Single substitutions in a nanobody against a deazaflavin-dependent oxidoreductase

The target was a nitroreductase family deazaflavin-dependent oxidoreductase from the Terrabacteria group.

Target sequence: MTPVDLSQFADEEYCHLTTRGRITGKPHEIEIWFVVHNGALYLMSGGMDKSDWVKNLLKDPNVAIRIAGQTFNATAALLEDKTIEREVRMKMTIKYNEWEGNDPSEWARTALAVGFEIKEN

Starting nanobody, numbered sequentially along the chain: QVQLVESGGGLVQAGGSLRLSCAASGLTVSSYTMAWFRRAPGKEREFVAAIIRFDPARYYADSVKGRFTISRDHAKNTVSLQMNSLRPEDTAVYYCAATSSDDIEGFDPEEDFDYWGQGTRVTVSA

Co-folded model of the target and the binder:
């Protein structure tokens, strides 16, 4: 089987992340920013580990990500590799250089990064 | 003193569009989770959409996904709800609400919202 080439999605503005609700057990979908790096997806939370979607994926890391109409199953994990973290934050700043009339660089420097590895199809 | 004031409601034909606005004072819309709720005649208030504090993350009720878009304008300190492909079932009073809580999933969003606007009426005719 051919691996999914995530680079084709790098310029899409949003992805849609579906996590399993930690209380309800029901799917909970959000529309959110992302970057592609080395065959994986990275999202960031300004609410750190207190955001609902982060709490959900910490309880059940099996998630779905939809980009440009295509859906991928993925495994979520907090990003701990400092070299990858630096690259991801740089890509986030480059891709999203304006947010609601403001520069998002402080958010990109400080938000909690979460990596998503695409499961084999 | 926190104040949320909705505007943009009105009468629209099915298939049409409306844009609601919520002007906030006494809070910063990017520091709060901002949401829209609606109450149809004879029904309970229901969740429509939310935009998460500190993040460009957005939640939508299943009934409005793909048709409604919530957005935030920091410079104007407003939250908007763009409503496309409107249906008669979207007829309701629409309320803007705000919370600093991070636990939307674990709680009833309506019970966890601290501040509410007075609502704006949307009527969608056949």
């Amino acid at each position: 089987m051919t691996p999914v080439d995530l680079s084709q999605f790098a310029d899409e503005e949003y992805c849609h992340l579906t996590t399993r609700g930690r209380i309800t057990g029901k799917p909970h979908e959000i529309e959110i920013w992302f970057v592609v790096h080395n065959g994986a997806l990275y999202l960031m939370s300004g609410g750190m580990d207190k955001s609902d979607w982060v709490k959900n994926l910490l309880k059940d890391p099996n998630v779905a990500i939809r980009i440009a109409g295509q859906t991928f199953n993925a495994t979520a994990a907090l990003l701990e590799d400092k070299t990858i973290e630096r690259e991801v934050r740089m890509k986030m700043t480059i891709k999203y250089n304006e947010w609601e009339g403001n520069d998002p660089s402080e958010w990109a420097r400080t938000a909690l990064a979460v990596g998503f590895e695409i499961k084999e199809n | 003193q926190v104040q949320l004031v909705e505007s943009g409601g009105g009468l629209v034909q099915a298939g049409g569009s409306l844009r609601l606005s919520c002007a906030a004072s006494g809070l910063t819309v990017s520091s709060y989770t901002m949401a829209w709720f609606r109450r149809a005649p004879g029904k309970e208030r229901e969740f429509v959409a939310a935009i998460i504090r500190f993040d460009p993350a957005r939640y939508y009720a299943d009934s409005v996904k793909g048709r409604f878009t919530i957005s935030r304008d920091h410079a104007k300190n407003t939250v908007s709800l763009q409503m496309n492909s409107l249906r008669p079932e979207d007829t309701a009073v629409y309320y803007c609400a705000a919370t600093s809580s991070d636990d939307i999933e674990g709680f009833d969003p309506e019970e966890d919202f601290d501040y509410w606007g007075q609502g704006t009426r949307v009527t969608v005719s056949a």

Every structure and binding outcome described here was computed rather than measured.

With P56L in place in CDR2, the binder was predicted to underperform the parent sequence by a wide margin. The proline had rested against three target tryptophans, W33, W99 and W107, whereas the leucine variant could not be placed reliably on the target. Proline offers a compact ring to aromatic faces and also restrains the backbone, and leucine probably sacrificed both properties.

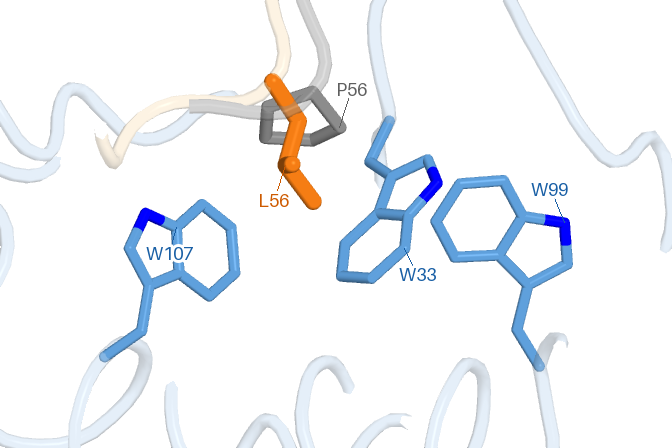
P56L beside target W33, W99 and W107, with the old side chain in gray, the new one in orange and target residues in blue. Throughout, dashed lines are the polar contacts of just the one model drawn; only those that persist from model to model count as bonds in the text.

The CDR3 variant E105R was evaluated next, and the computed verdict was detrimental. The glutamate had lain against target G21, T24 and H28, hydrogen bonding to the last two. With arginine, the binding mode became uncertain. A longer, positive hydrogen-bond donor was presumably unsuited to a site that had held an acceptor.

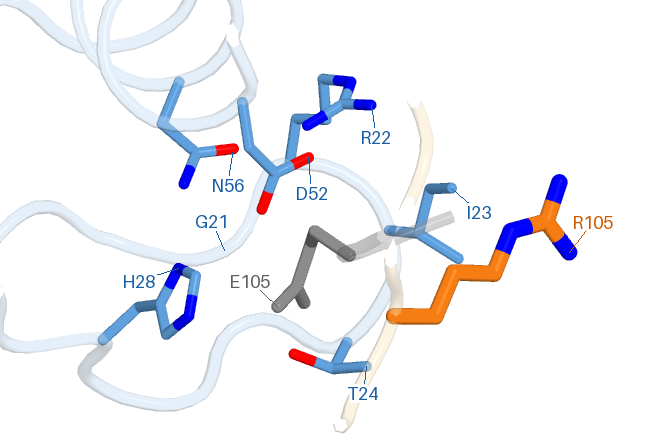
E105R among target G21, R22, I23, T24, H28, D52 and N56.

As far as predicted binding went, D103W in CDR3 was neutral, and it was not kept. The aspartate had formed salt bridges with target R22 and K55 but also sat near the like charge of target D52. Tryptophan only grazed target H28 and D52, and binder D102 lost contact with target K50. Relief of the repulsion may have offset these losses, or the salt bridges may have contributed little.

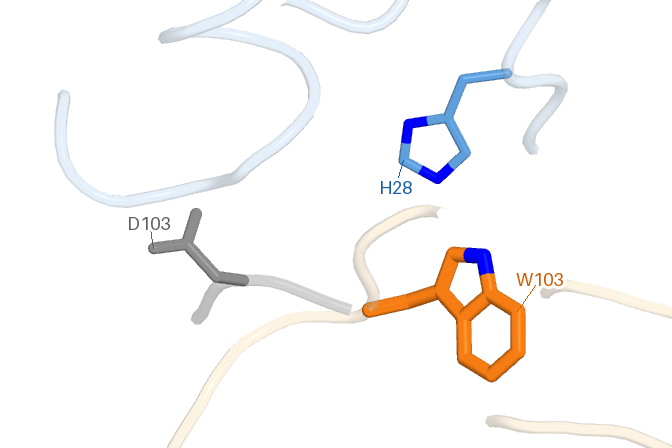
D103W near target H28, with the old binder laid onto the new pose.

Versus the parent sequence, R58D in CDR2 was predicted to bind far worse. The arginine had hydrogen bonded to target Y14 and held target E31 through both a salt bridge and a bond between backbones. The variant gave no dependable pose, plausibly because aspartate turned the attraction to that glutamate into repulsion.

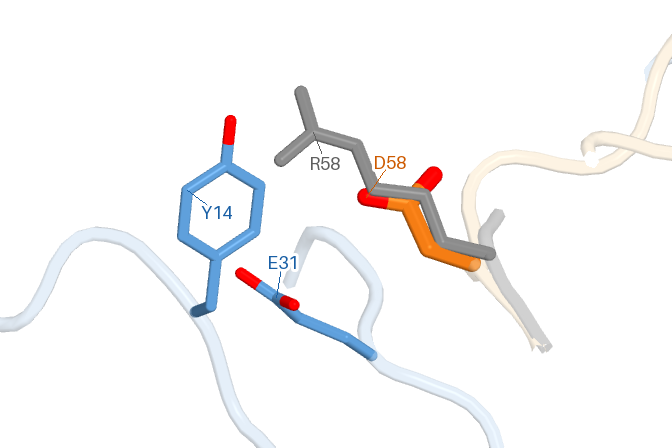
R58D near target Y14 and E31, with the variant laid onto the earlier design's pose.

With P56I in CDR2, the modelled affinity of the binder for the target fell. As with leucine, no trustworthy arrangement replaced the packing of proline against target W33, W99 and W107, although the penalty was smaller. Hydrophobic character alone appeared insufficient at this position.

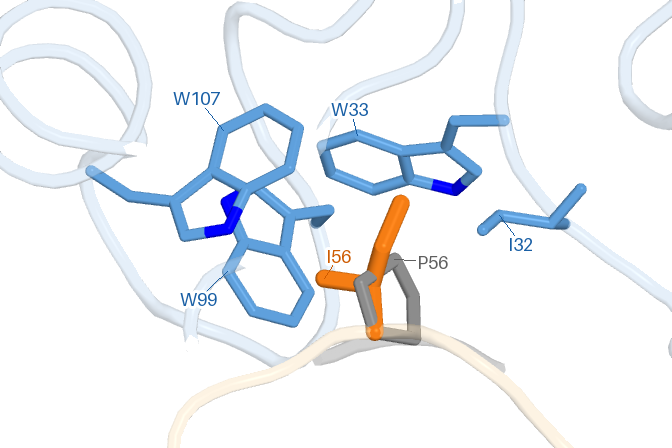
P56I beside target I32, W33, W99 and W107.

With F107Y in place in CDR3, the binder outperformed the parent sequence in the predictions, and the change was carried forward. Neither ring made a persistent contact with the target in this comparison, so the contacts did not explain the gain. An effect of the added hydroxyl on loop conformation was one possibility.

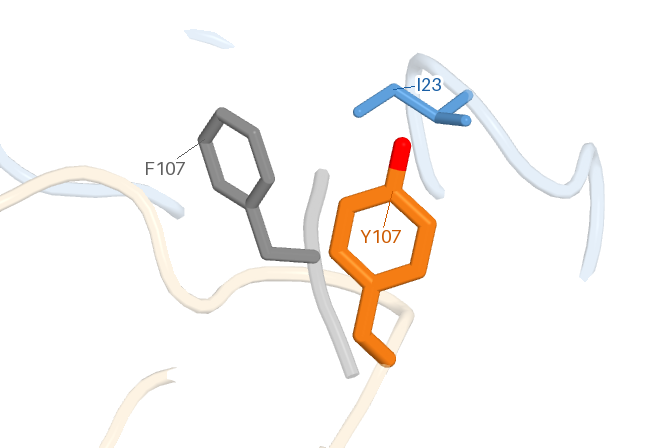
F107Y near target I23, with the old binder laid onto the new pose.

The computed verdict on E105Y, made in CDR3 of this new parent sequence, was strongly detrimental. Here the glutamate had touched target G21, R22 and H28, with a hydrogen bond to the histidine and a backbone-mediated one to target D52. Tyrosine instead bonded to target R22 and leaned on it and the adjacent I23. Together with the arginine result, this suggested that the site preferred a carboxylate to a bulkier group.

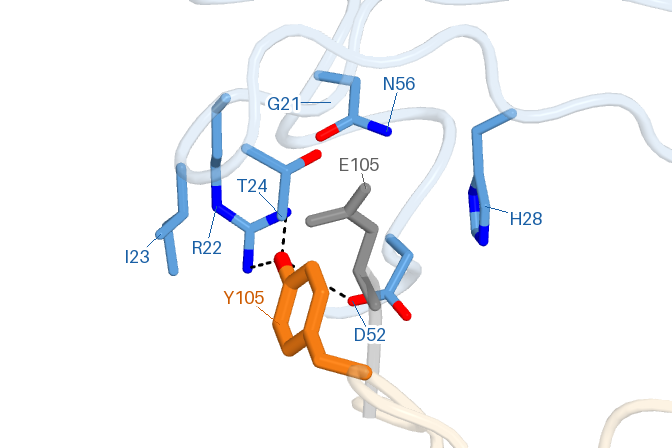
E105Y among target G21, R22, I23, T24, H28, D52 and N56.

For predicted binding to the target, F54I in CDR2 was detrimental. Phenylalanine had covered target G46, and isoleucine reached both G46 and G47. Elsewhere, binder D103 gained contact with target D52, while binder E105 left target R22 and came near the negative charge of that same aspartate. A flat ring may have fitted the glycine backbone better than a branched chain, though the CDR3 shifts could also have contributed.

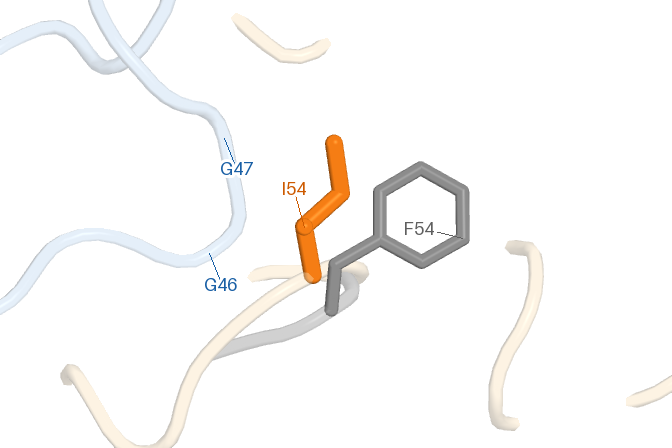
F54I beside target G46 and G47.

Compared with the parent sequence, the CDR2 variant R58L was expected to bind worse. Leucine kept the backbone hydrogen bond to target E31 and lay against that residue, but gave up the salt bridge and all contact with target Y14. The loss was milder than with aspartate on the earlier parent, consistent with charge removal costing less than charge reversal.

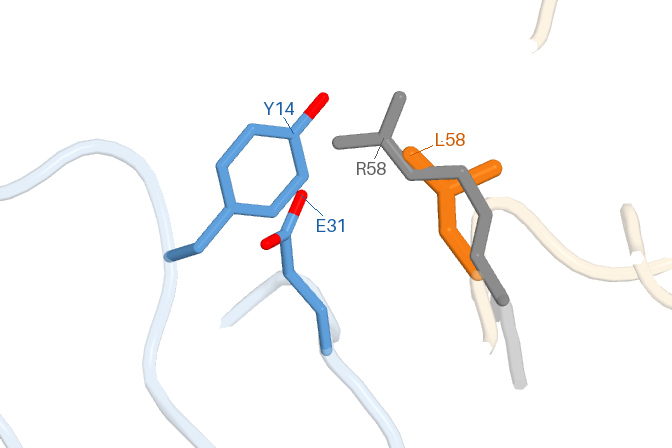
R58L beside target Y14 and E31.

With I51R in CDR2, predicted affinity rose sharply, and this variant became the parent sequence. Isoleucine had scarcely reached target E100, whereas arginine formed a salt bridge with it and packed against target W99. Nearby, binder F54 and P56 gained backbone hydrogen bonds with target G46 and W33, respectively, and binder D55 bonded to target W53. The long cationic side chain seemed both to supply a charge partner and to seat the rest of the loop more closely.

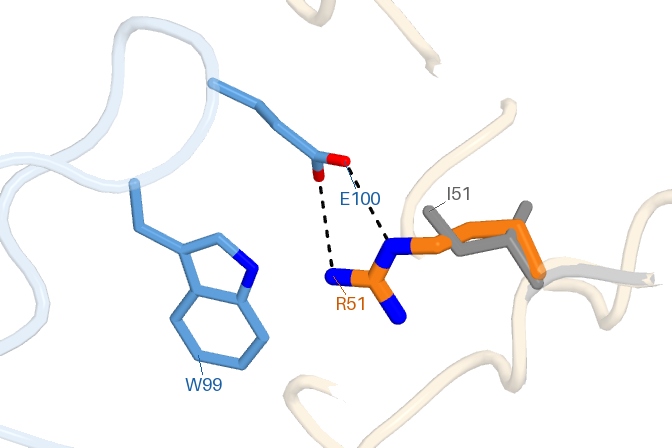
I51R beside target W99 and E100.

Carrying D102T in CDR3, the binder was predicted to underperform the parent sequence. The aspartate had rested against target K50. Threonine instead hydrogen bonded to that residue's backbone and paired its own backbone with that of target D52, while binder R72 gained a backbone hydrogen bond to target E100. These additions did not account for the decline, which may have reflected the removal of a negative charge beside the lysine.

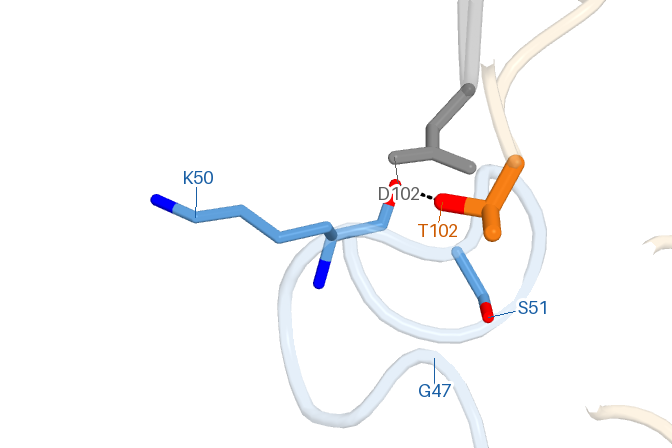
D102T near target G47, K50 and S51.

Evaluation of R51F in CDR2 returned a detrimental prediction. Phenylalanine only brushed target E100, retaining neither the salt bridge nor the packing on target W99. Binder F54 and P56 also lost the backbone bonds that had arrived with arginine, although binder R58 regained packing against target Y14. Aromatic bulk was apparently no substitute for reach and positive charge.

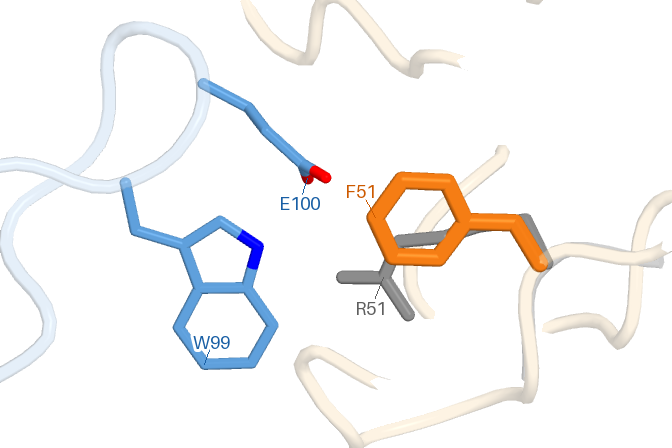
R51F beside target W99 and E100.

In terms of modelled binding, P56H in CDR2 was severely detrimental. Histidine still met target W33 and W107, but lost target W99 and the backbone bond to W33. Binder R51, R72 and H74 also ceased to pack against target W99, E100 and N102, respectively. Since aromatic and aliphatic replacements alike had fared poorly, the particular shape and rigidity of proline probably mattered.

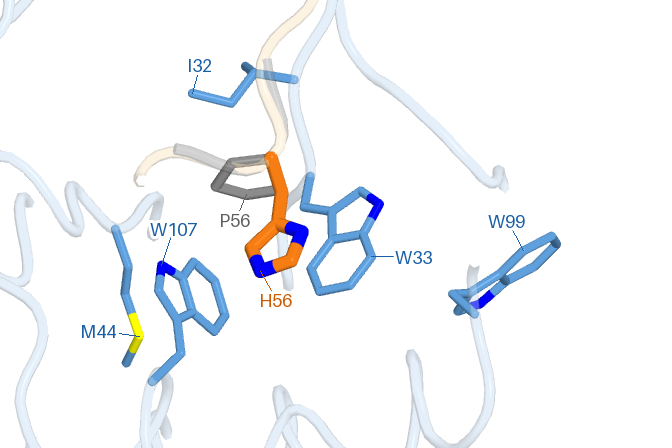
P56H among target I32, W33, M44, W99 and W107.

Versus the parent sequence, P109D in CDR3 was predicted to bind better, and it was retained. Neither residue contacted the target consistently, but binder R72 and I104 gained backbone hydrogen bonds to target E100 and R22, respectively, and binder E105 bonded to target H28. Binder Y59 left that histidine, and binder D103 lost both its salt bridge to target R22 and its unfavorable proximity to target D52. The benefit was probably indirect, with removal of the proline allowing CDR3 to settle differently.

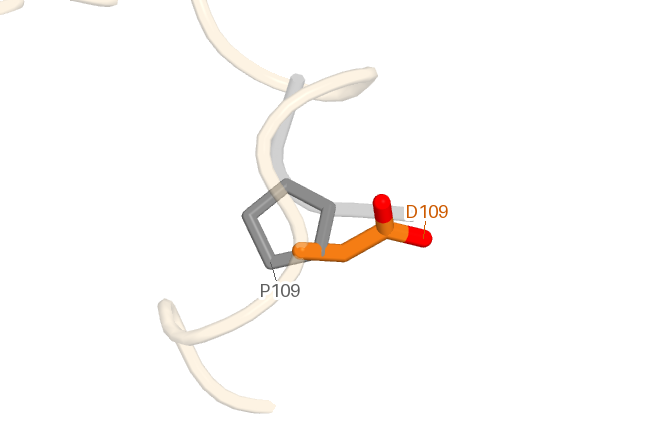
P109D, with no target residue close enough to be drawn.

With R51V in CDR2, the computed affinity fell. The short valine made only marginal contact with target E100, forfeiting the salt bridge and the packing against target W99. Binder F54 lost its backbone bond to target G46, and binder D55 its bonds to target S45 and S51. As with phenylalanine, removing the arginine appeared to loosen neighboring parts of the loop.

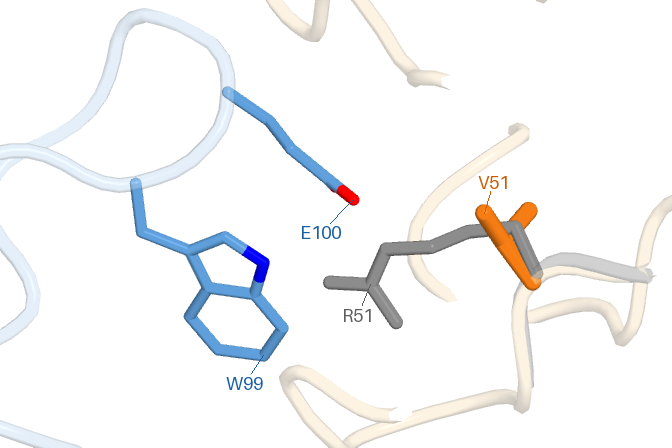
R51V beside target W99 and E100.

With D55E in place in CDR2, the binder was predicted to fall short of the parent sequence. Aspartate had hydrogen bonded to target S45, S51 and W53 and to the backbone of target G46 and G47. Glutamate preserved the serine and tryptophan bonds but lost those to the glycines, and its packing shifted from target S45 to W53. Binder K65 also came near the like charge of target R66. Because the substitution conserved charge, the extra methylene was the likely difficulty.

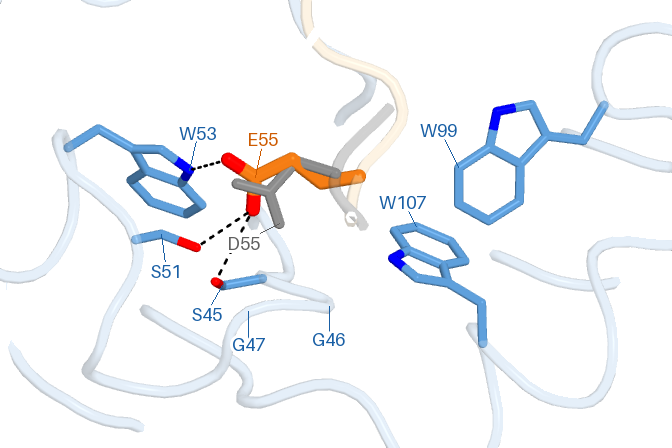
D55E among target S45, G46, G47, S51, W53, W99 and W107.

The best design overall combined I51R, F107Y and P109D. It had a confidently modelled interface and was predicted to bind far better than the starting nanobody.

Final sequence: QVQLVESGGGLVQAGGSLRLSCAASGLTVSSYTMAWFRRAPGKEREFVAARIRFDPARYYADSVKGRFTISRDHAKNTVSLQMNSLRPEDTAVYYCAATSSDDIEGYDDEEDFDYWGQGTRVTVSA

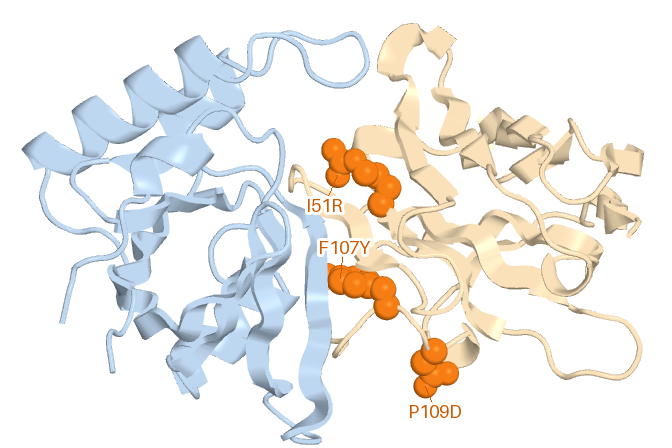
The final complex, with the target in pale blue, the binder in pale orange and the side chains that differ from the start as orange spheres.

Taken together, the predictions favored a binder anchored through CDR2. This meant a long cationic arginine at position 51 for target W99 and E100, a flat ring at 54 over the target glycines, and a short carboxylate at 55 for the polar site around target S45. It also meant proline at 56 against the target tryptophans and arginine at 58 for target Y14 and E31. Binder framework residues K65 and R72 added salt bridges to target E29 and E100, although neither was varied.

In CDR3, the predictions favored glutamate at 105 against target residues 21 to 24 and H28, and aspartate at 102 beside target K50. They also preferred tyrosine at 107, which touched target D52 in the final model, and aspartate at 109, away from direct contact, while position 103 tolerated tryptophan. The changes to avoid, on this computed evidence, were replacing the binder's proline at 56, removing positive charge at 51 or 58, exchanging the residues at 54 or 102 for the branched ones tried, lengthening the acid at 55, and placing a bulky aromatic or basic residue at 105.